# Mutational analysis of a nanobody against a bacterial HPr domain-containing protein

The target was an HPr domain-containing protein from bacteria.

Target sequence: MRKVNIKFRDVEQVRQFVNTIDKFDASFDLGSGKKVVDAKSILGVMALDLSGPLCLRYHSDDKEIEEKIAPFVYMEA

Starting nanobody, numbered sequentially along the chain: QLQLVESGGGLVQAGGSMRLSCAASRNIDDYVMGWHRQAPGKQRELVAKIYRSAPYYADSVKGRFTISRDNTKNTVYLQMNSLKVEDTAVYYCAALDFYGSKQYWGQGTQVTVSS

The predicted pose of the binder on its target:
Amino acid sequence: MRKVNIKFRDVEQVRQFVNTIDKFDASFDLGSGKKVVDAKSILGVMALDLSGPLCLRYHSDDKEIEEKIAPFVYMEA
Amino acid sequence: QLQLVESGGGLVQAGGSMRLSCAASRNIDDYVMGWHRQAPGKQRELVAKIYRSAPYYADSVKGRFTISRDNTKNTVYLQMNSLKVEDTAVYYCAALDFYGSKQYWGQGTQVTVSS
């Protein structure tokens, strides 16, 4: 299982992220504190607290996933 | 442990160009490399980041700044064109292990844009 922190600046980034991961036949979970949702569900993701970084978890070693999600990877300021 | 050293900062006139360099103490292929900046009285902000060949830019610099990397030199660059007074800041190089929680910082290099 892979784990990476991500962050969205706005709703358009949420839509872009969901569209991006929807291409892959892997399971993606997105968490904020104790809430965990299906990351492919835009309504689910919008129910999370989006003001801070989120924990993305998925089961795949596909390197294409890394490159496609890299724009959303959170770097501390 | 990863060490990062920025260079290339200085004084430049508005409309000018400048290239920053960040030399890493080891291979950076598996790191998300980033440039942040902190203007006087402001919070530090992400300017650009790159993972492998996938760059990302803050809206305020998009079209003017280009992040790139040379893995044979373990170095990341920030090419800054069409500089504005608002770009005046200390610029910091950062590195994040893609799956790790550890983020490394350089010491910073001052960029001053005069009108």

All structures and binding effects described here were computed rather than measured.

## 1. M33E+A94S+F98L

M33E+A94S+F98L had lower predicted affinity than the starting design, the initial reference. In CDR3, F98 had rested against target V4, E66, I69, A70 and V73, and the smaller leucine no longer reached I69 or A70. Binder positions 33 and 94 had only grazed target M75. Reduced nonpolar coverage may explain the result, although the two polar mutations could also have contributed.

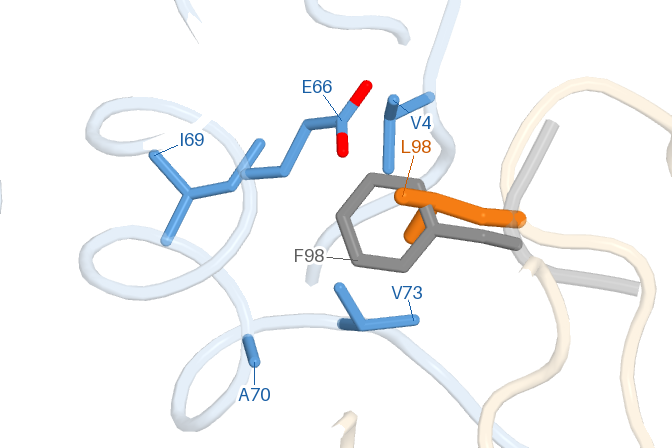
F98L is shown with the old side chain in gray, the new one in orange, and target V4, E66, I69, A70 and V73 in blue. Only one of the repeated predictions is pictured each time, with dashes for its possible hydrogen bonds; some don't hold up in repeat predictions, and the text doesn't count them.

## 2. G34M

G34M was predicted to impair binding severely. The new CDR1 methionine contacted target M75, as did binder A94 and W105. However, framework H36 lost its contacts with target M75 and A77 and its hydrogen bond to the E76 backbone. The added bulk probably crowded this end of the target away from H36.

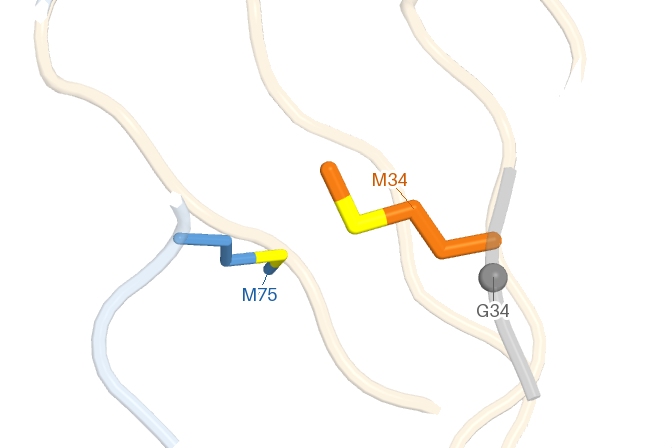
G34M is shown beside target M75.

## 3. L96H+Y99R

With L96H+Y99R, predicted affinity was much lower. In CDR3, H96 still met target M75, but with a more polar side chain. R99 lost the tyrosine's hydrogen bonds to target Y58 and E66 and brought a positive charge near target R2. Binder H36 also lost its bond to the target backbone. The effects of the two mutations could not be separated.

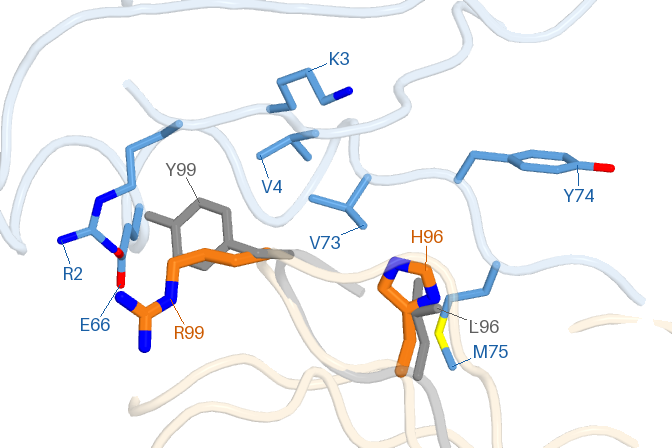
Y99R and L96H are shown with target residues including R2, E66 and M75.

## 4. V32I+A95W+Y99W

V32I+A95W+Y99W lowered predicted affinity. W99 stayed against target R2 and E66 but, lacking the tyrosine hydroxyl, formed no hydrogen bond to Y58 or E66. In CDR1, I32 added contact with target V73, while W95 in CDR3 made no stable contact and binder H36 lost touch with target A77. An aromatic ring alone may not replace Y99 in this arrangement, though the other mutations confounded the comparison.

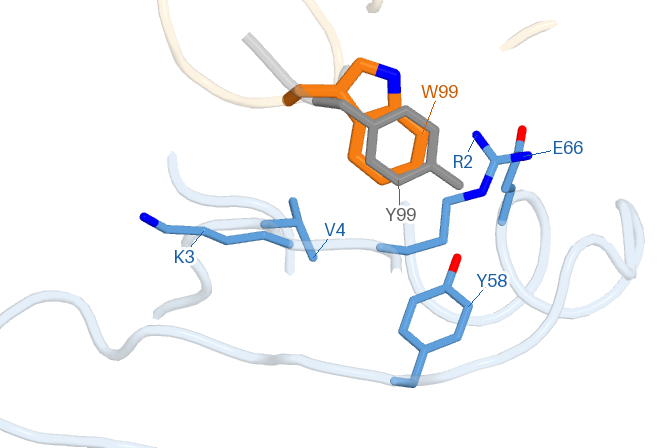
Y99W is shown with target R2, K3, V4, Y58 and E66.

## 5. Y99P+Q103Y

Y99P+Q103Y was predicted to impair binding greatly. The complex could not be modelled reliably, so the new contacts were unknown. In the reference, CDR3 residue Q103 lay along target M75 and E76 and hydrogen-bonded to the E76 backbone. A bulky tyrosine may not have fitted there, and proline could have distorted the loop as well as removing the Y99 hydroxyl.

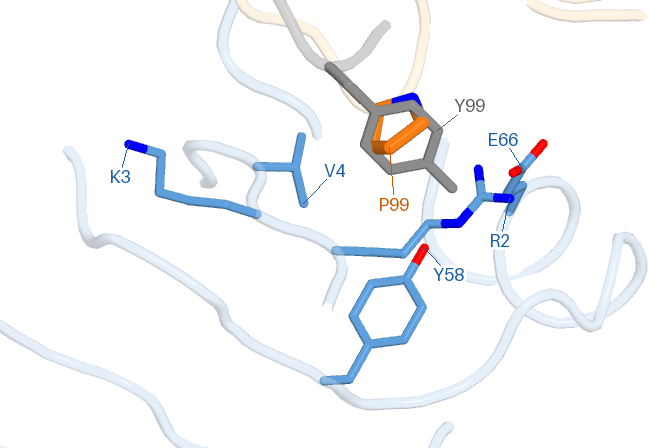
Y99P is shown near target residues including R2, Y58 and E66.

## 6. R52K+Q103H

For R52K+Q103H, predicted affinity was lower. In CDR2, R52 had formed a salt bridge with target E66, whereas lysine, despite its equal charge, merely contacted target E67. H103 preserved the glutamine's interactions, but binder H36 lost its hydrogen bond to the target E76 backbone. Either loss could account for the decline.

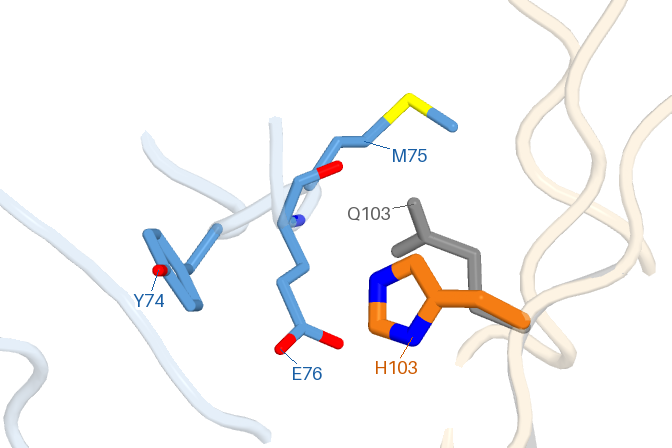
Q103H is shown with target Y74, M75 and E76.

## 7. Y56L+L96D

Y56L+L96D gave much lower predicted affinity, and no dependable model of the complex emerged. In CDR2, Y56 had only brushed target R9 and P71, whereas L96 had sat against target M75. Burying a carboxylate beside methionine is costly, making L96D the likelier cause, although it was not tested alone.

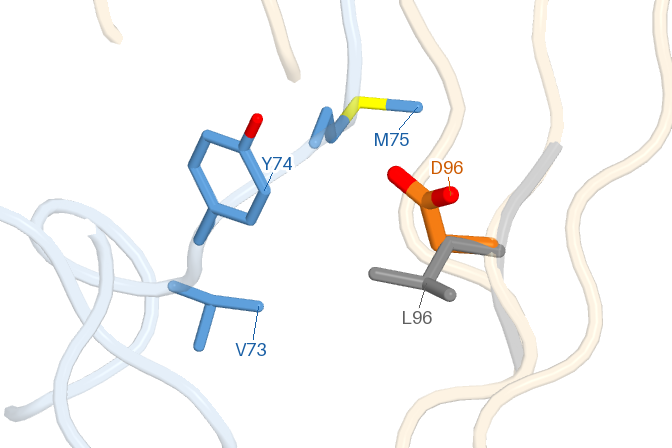
L96D is shown with target V73, Y74 and M75, with the variant superimposed on the reference pose.

## 8. V32L+F98M

V32L+F98M left predicted affinity essentially unchanged, and the reference was retained. M98 kept contact with target A70 and V73 but gave up V4, E66 and I69. Meanwhile, L32 reached target V73 as well as M75, and binder Y51 and R52 gained contact with target E67. These gains may have offset the loss of the phenyl ring.

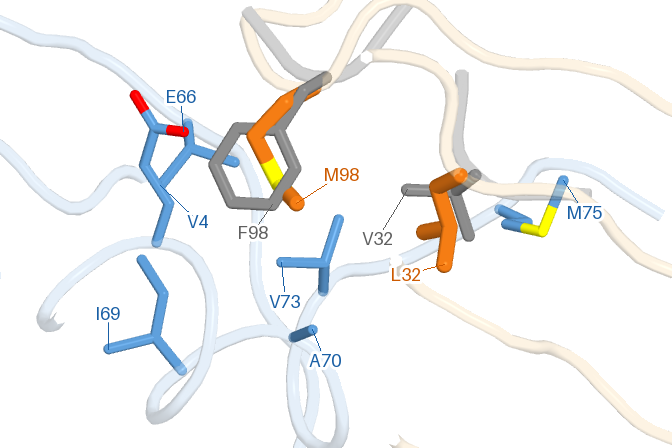
F98M and V32L are shown with target residues including A70, V73 and M75.

## 9. M33F+A54H+Y99R

M33F+A54H+Y99R was predicted to impair binding. R99 formed a salt bridge with target E66, but lost the hydrogen bond to target Y58 and lay close to the positive charges of target R2 and K63. Binder positions 33 and 54 remained peripheral. Elsewhere, binder Y56 gained contact with target P71, and binder K49 lost contact with target M75. Repulsion and the missing hydrogen bond may have outweighed the new ion pair.

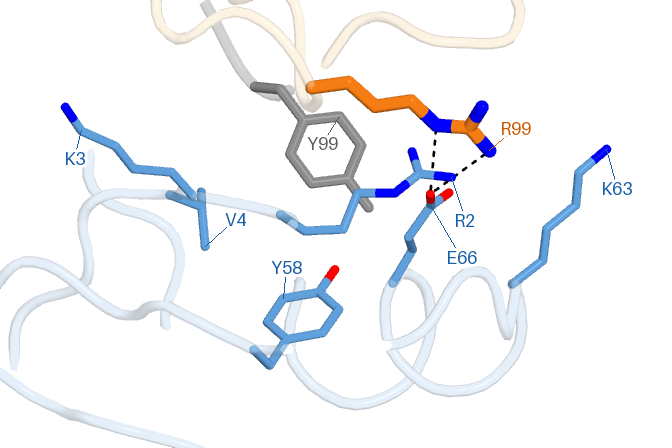
Y99R is shown with target residues including R2, Y58, K63 and E66.

## 10. Q103N

Q103N alone made predicted affinity much lower. Asparagine retained the contacts with target M75 and E76, including the backbone hydrogen bond, but binder H36 lost its own bond to E76. The shorter amide may have drawn the target backbone out of position, although the contacts did not fully explain so large an effect.

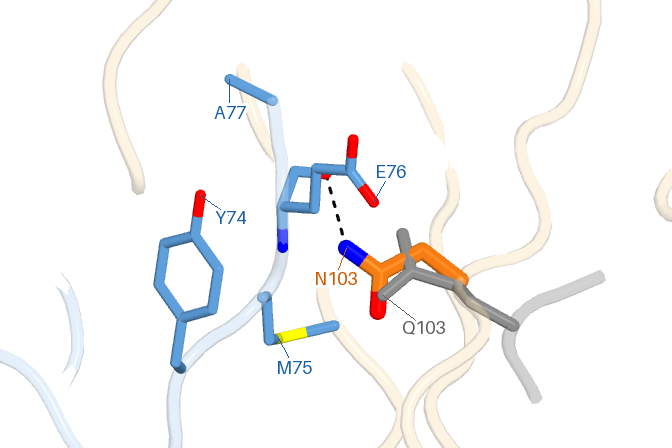
Q103N is shown with target Y74, M75, E76 and A77.

## 11. Q103E

Q103E was predicted to impair binding sharply, leaving the bound arrangement uncertain. Glutamate has the shape of glutamine but cannot ordinarily donate a hydrogen bond. Its negative charge, carried at the same reach, may also have come too close to target E76.

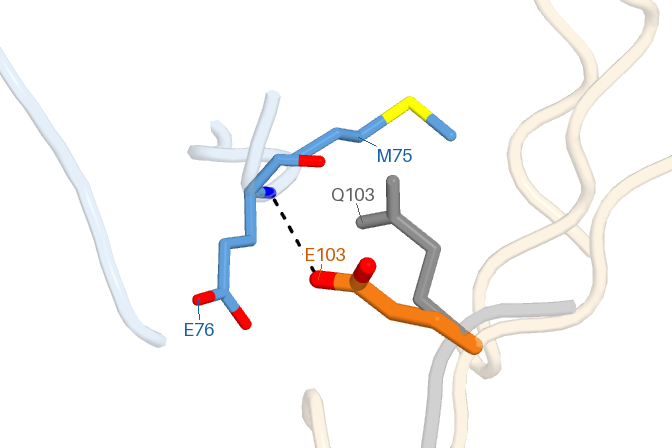
Q103E is shown beside target M75 and E76.

## 12. L96V

With L96V, predicted affinity was higher, and this variant became the reference. Valine maintained the nonpolar contact with target M75, while binder V32 gained contact with target V73. The smaller side chain plausibly let this stretch of the target settle closer without introducing polarity.

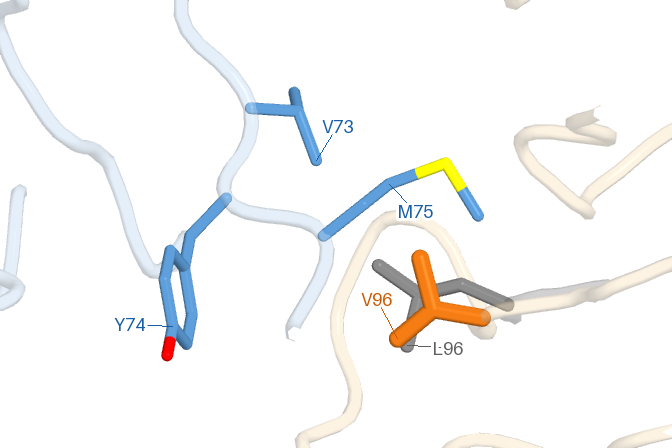
L96V is shown with target V73, Y74 and M75.

## 13. Y51Q+A95L

Y51Q+A95L had much lower predicted affinity than the L96V reference and could not be placed reliably on the target. In CDR2, Y51 had contacted target E66 and A70 and hydrogen-bonded to E66, whereas binder A95 had been marginal to the interface. Loss of the aromatic ring was a likely cause, but leucine might also have disturbed the base of CDR3.

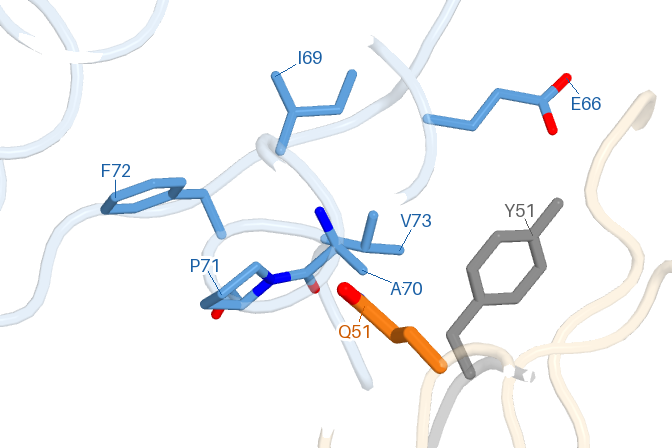
Y51Q is shown on the reference pose, with target residues including E66, I69, A70 and V73.

## 14. F98V+Y99D+Q103D

F98V+Y99D+Q103D was predicted to improve binding and was carried forward with L96V. The broad side-chain contacts of F98 gave way to a hydrogen bond between the backbones of V98 and target N5. Both aspartates lost their predecessors' hydrogen bonds and only skirted the target.

Binder Y51 left target A70, gained contact with V4, and switched its hydrogen bond from target E66 to Y58. It thereby took over partners previously held by F98 and Y99. Framework L46 also gained contact with target M75. The smaller CDR3 residues may have allowed the loop to pair with the target strand while making room for Y51, but no single mutation could be credited.

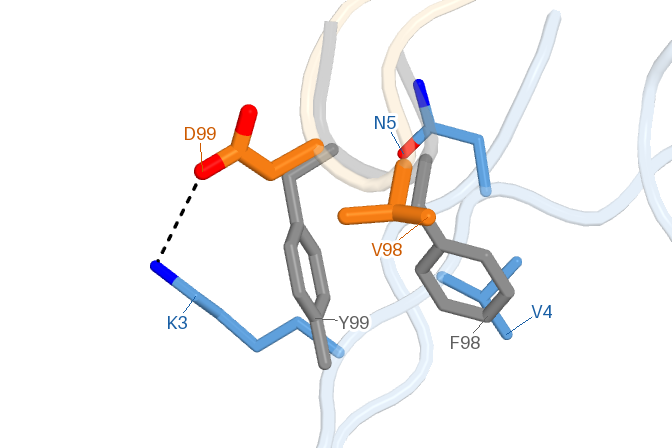
F98V and Y99D are shown with target K3, V4 and N5, with the previous binder superimposed on the new pose.

## 15. V32P+Y56W+V98T

V32P+Y56W+V98T lowered predicted affinity relative to the new reference. T98 lost the backbone hydrogen bond to target N5, and W56 kept contact with target P71 but not A70. P32 still touched target V73, and binder D103 gained contact with target E76. Because threonine has the same backbone groups as valine, the lost bond suggested a shift of the loop, to which any of the mutations might have contributed.

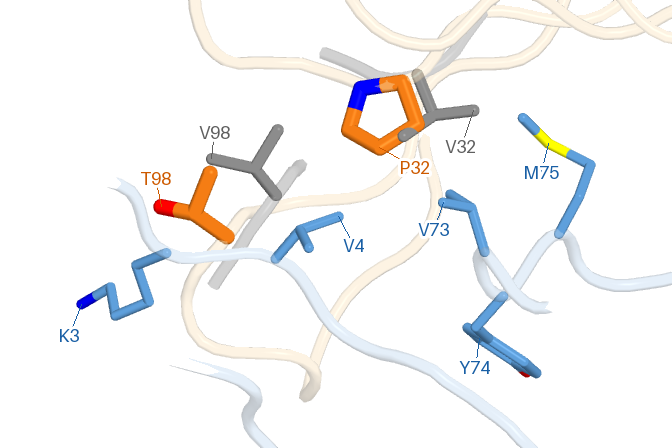
V32P and V98T are shown with target K3, V4, V73, Y74 and M75.

## 16. M33D+Y51V

For M33D+Y51V, predicted affinity was far lower, and the modelled complex was too uncertain to interpret. In the reference, Y51 lay against target V4, E66, I69 and V73 and hydrogen-bonded to Y58. Valine lacks both the reach and the hydroxyl for that role. Binder M33 had scarcely met the target, but a charge there might have destabilized the nanobody itself.

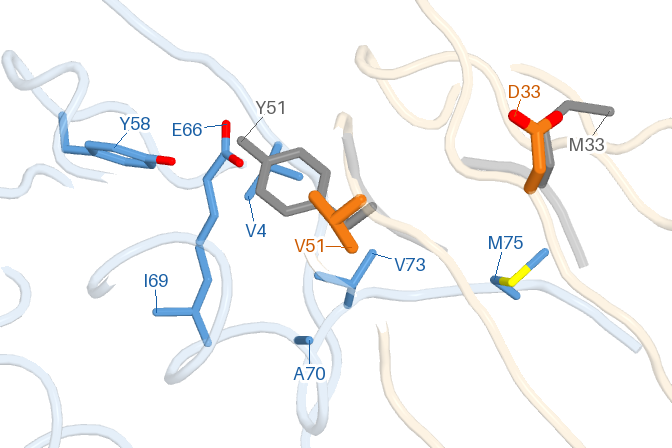
Y51V and M33D are shown with target residues including V4, Y58, E66, I69 and M75.

## 17. S101Y+D103Q

S101Y+D103Q gave higher predicted affinity and was kept. The restored glutamine again lay along target M75 and E76 and hydrogen-bonded to the E76 backbone, while binder A94 gained contact with M75. In CDR3, S101 had made no lasting contact, and tyrosine only lightly touched target N5 and Y74. The contacts pointed to D103Q as the main contributor, although it was not isolated, and suggested that variant 14 had improved despite Q103D.

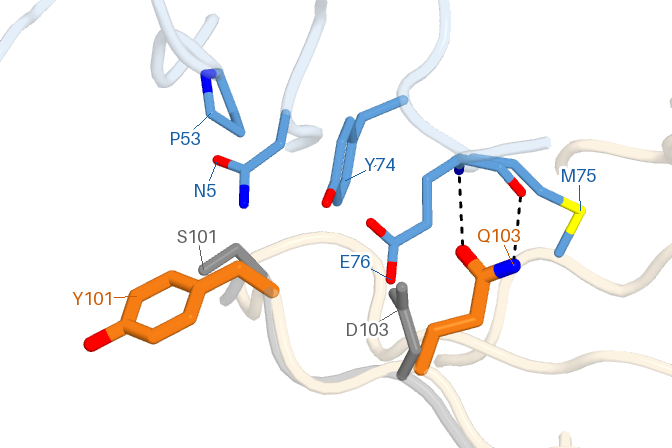
D103Q and S101Y are shown with target residues including N5, Y74, M75 and E76.

## Final design and target preferences

Variant 17 was the best overall, differing from the start by L96V+F98V+Y99D+S101Y. Its predicted affinity was much higher than that of the starting design, and its interface was modelled with confidence.

Final sequence: QLQLVESGGGLVQAGGSMRLSCAASRNIDDYVMGWHRQAPGKQRELVAKIYRSAPYYADSVKGRFTISRDNTKNTVYLQMNSLKVEDTAVYYCAAVDVDGYKQYWGQGTQVTVSS

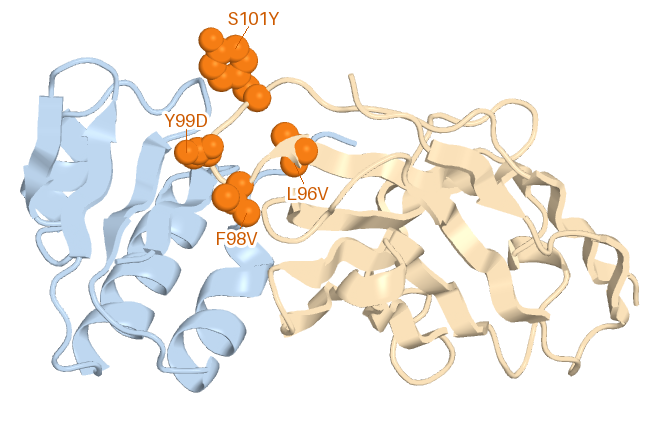
The final complex is shown with the target in pale blue, the binder in pale orange and the side chains that differ from the start as orange spheres.

The predictions favored a binder that held the target's C-terminal segment through nonpolar contacts and hydrogen bonds to its backbone. Small binder residues V32, A94 and V96 lined target V73 to M75, and W105 covered target A77. Binder K49 bonded to the backbone of target P71 and V73, while H36 and Q103 bonded to that of target E76.

Between the target's helix and strands, the favored residue was tyrosine at binder position 51, with its ring against target V4, I69 and V73 and a hydrogen bond to Y58. Binder R52 and S53 supplied a salt bridge and a hydrogen bond to target E66, and Y56 covered target A70 and P71. In CDR3, the backbones of compact V98 and G100 bonded to target N5.

The predictions disfavored bulk at binder position 34, asparagine or glutamate in place of Q103, and changes that cost H36 its hydrogen bond. On the weaker evidence of combined mutations, they also argued against polar residues at 96, arginine at 99 near target R2, and removal of the Y51 ring. Replacing F98 and Y99 was favorable only in the variant where CDR3 paired with the target strand and Y51 took over part of their role.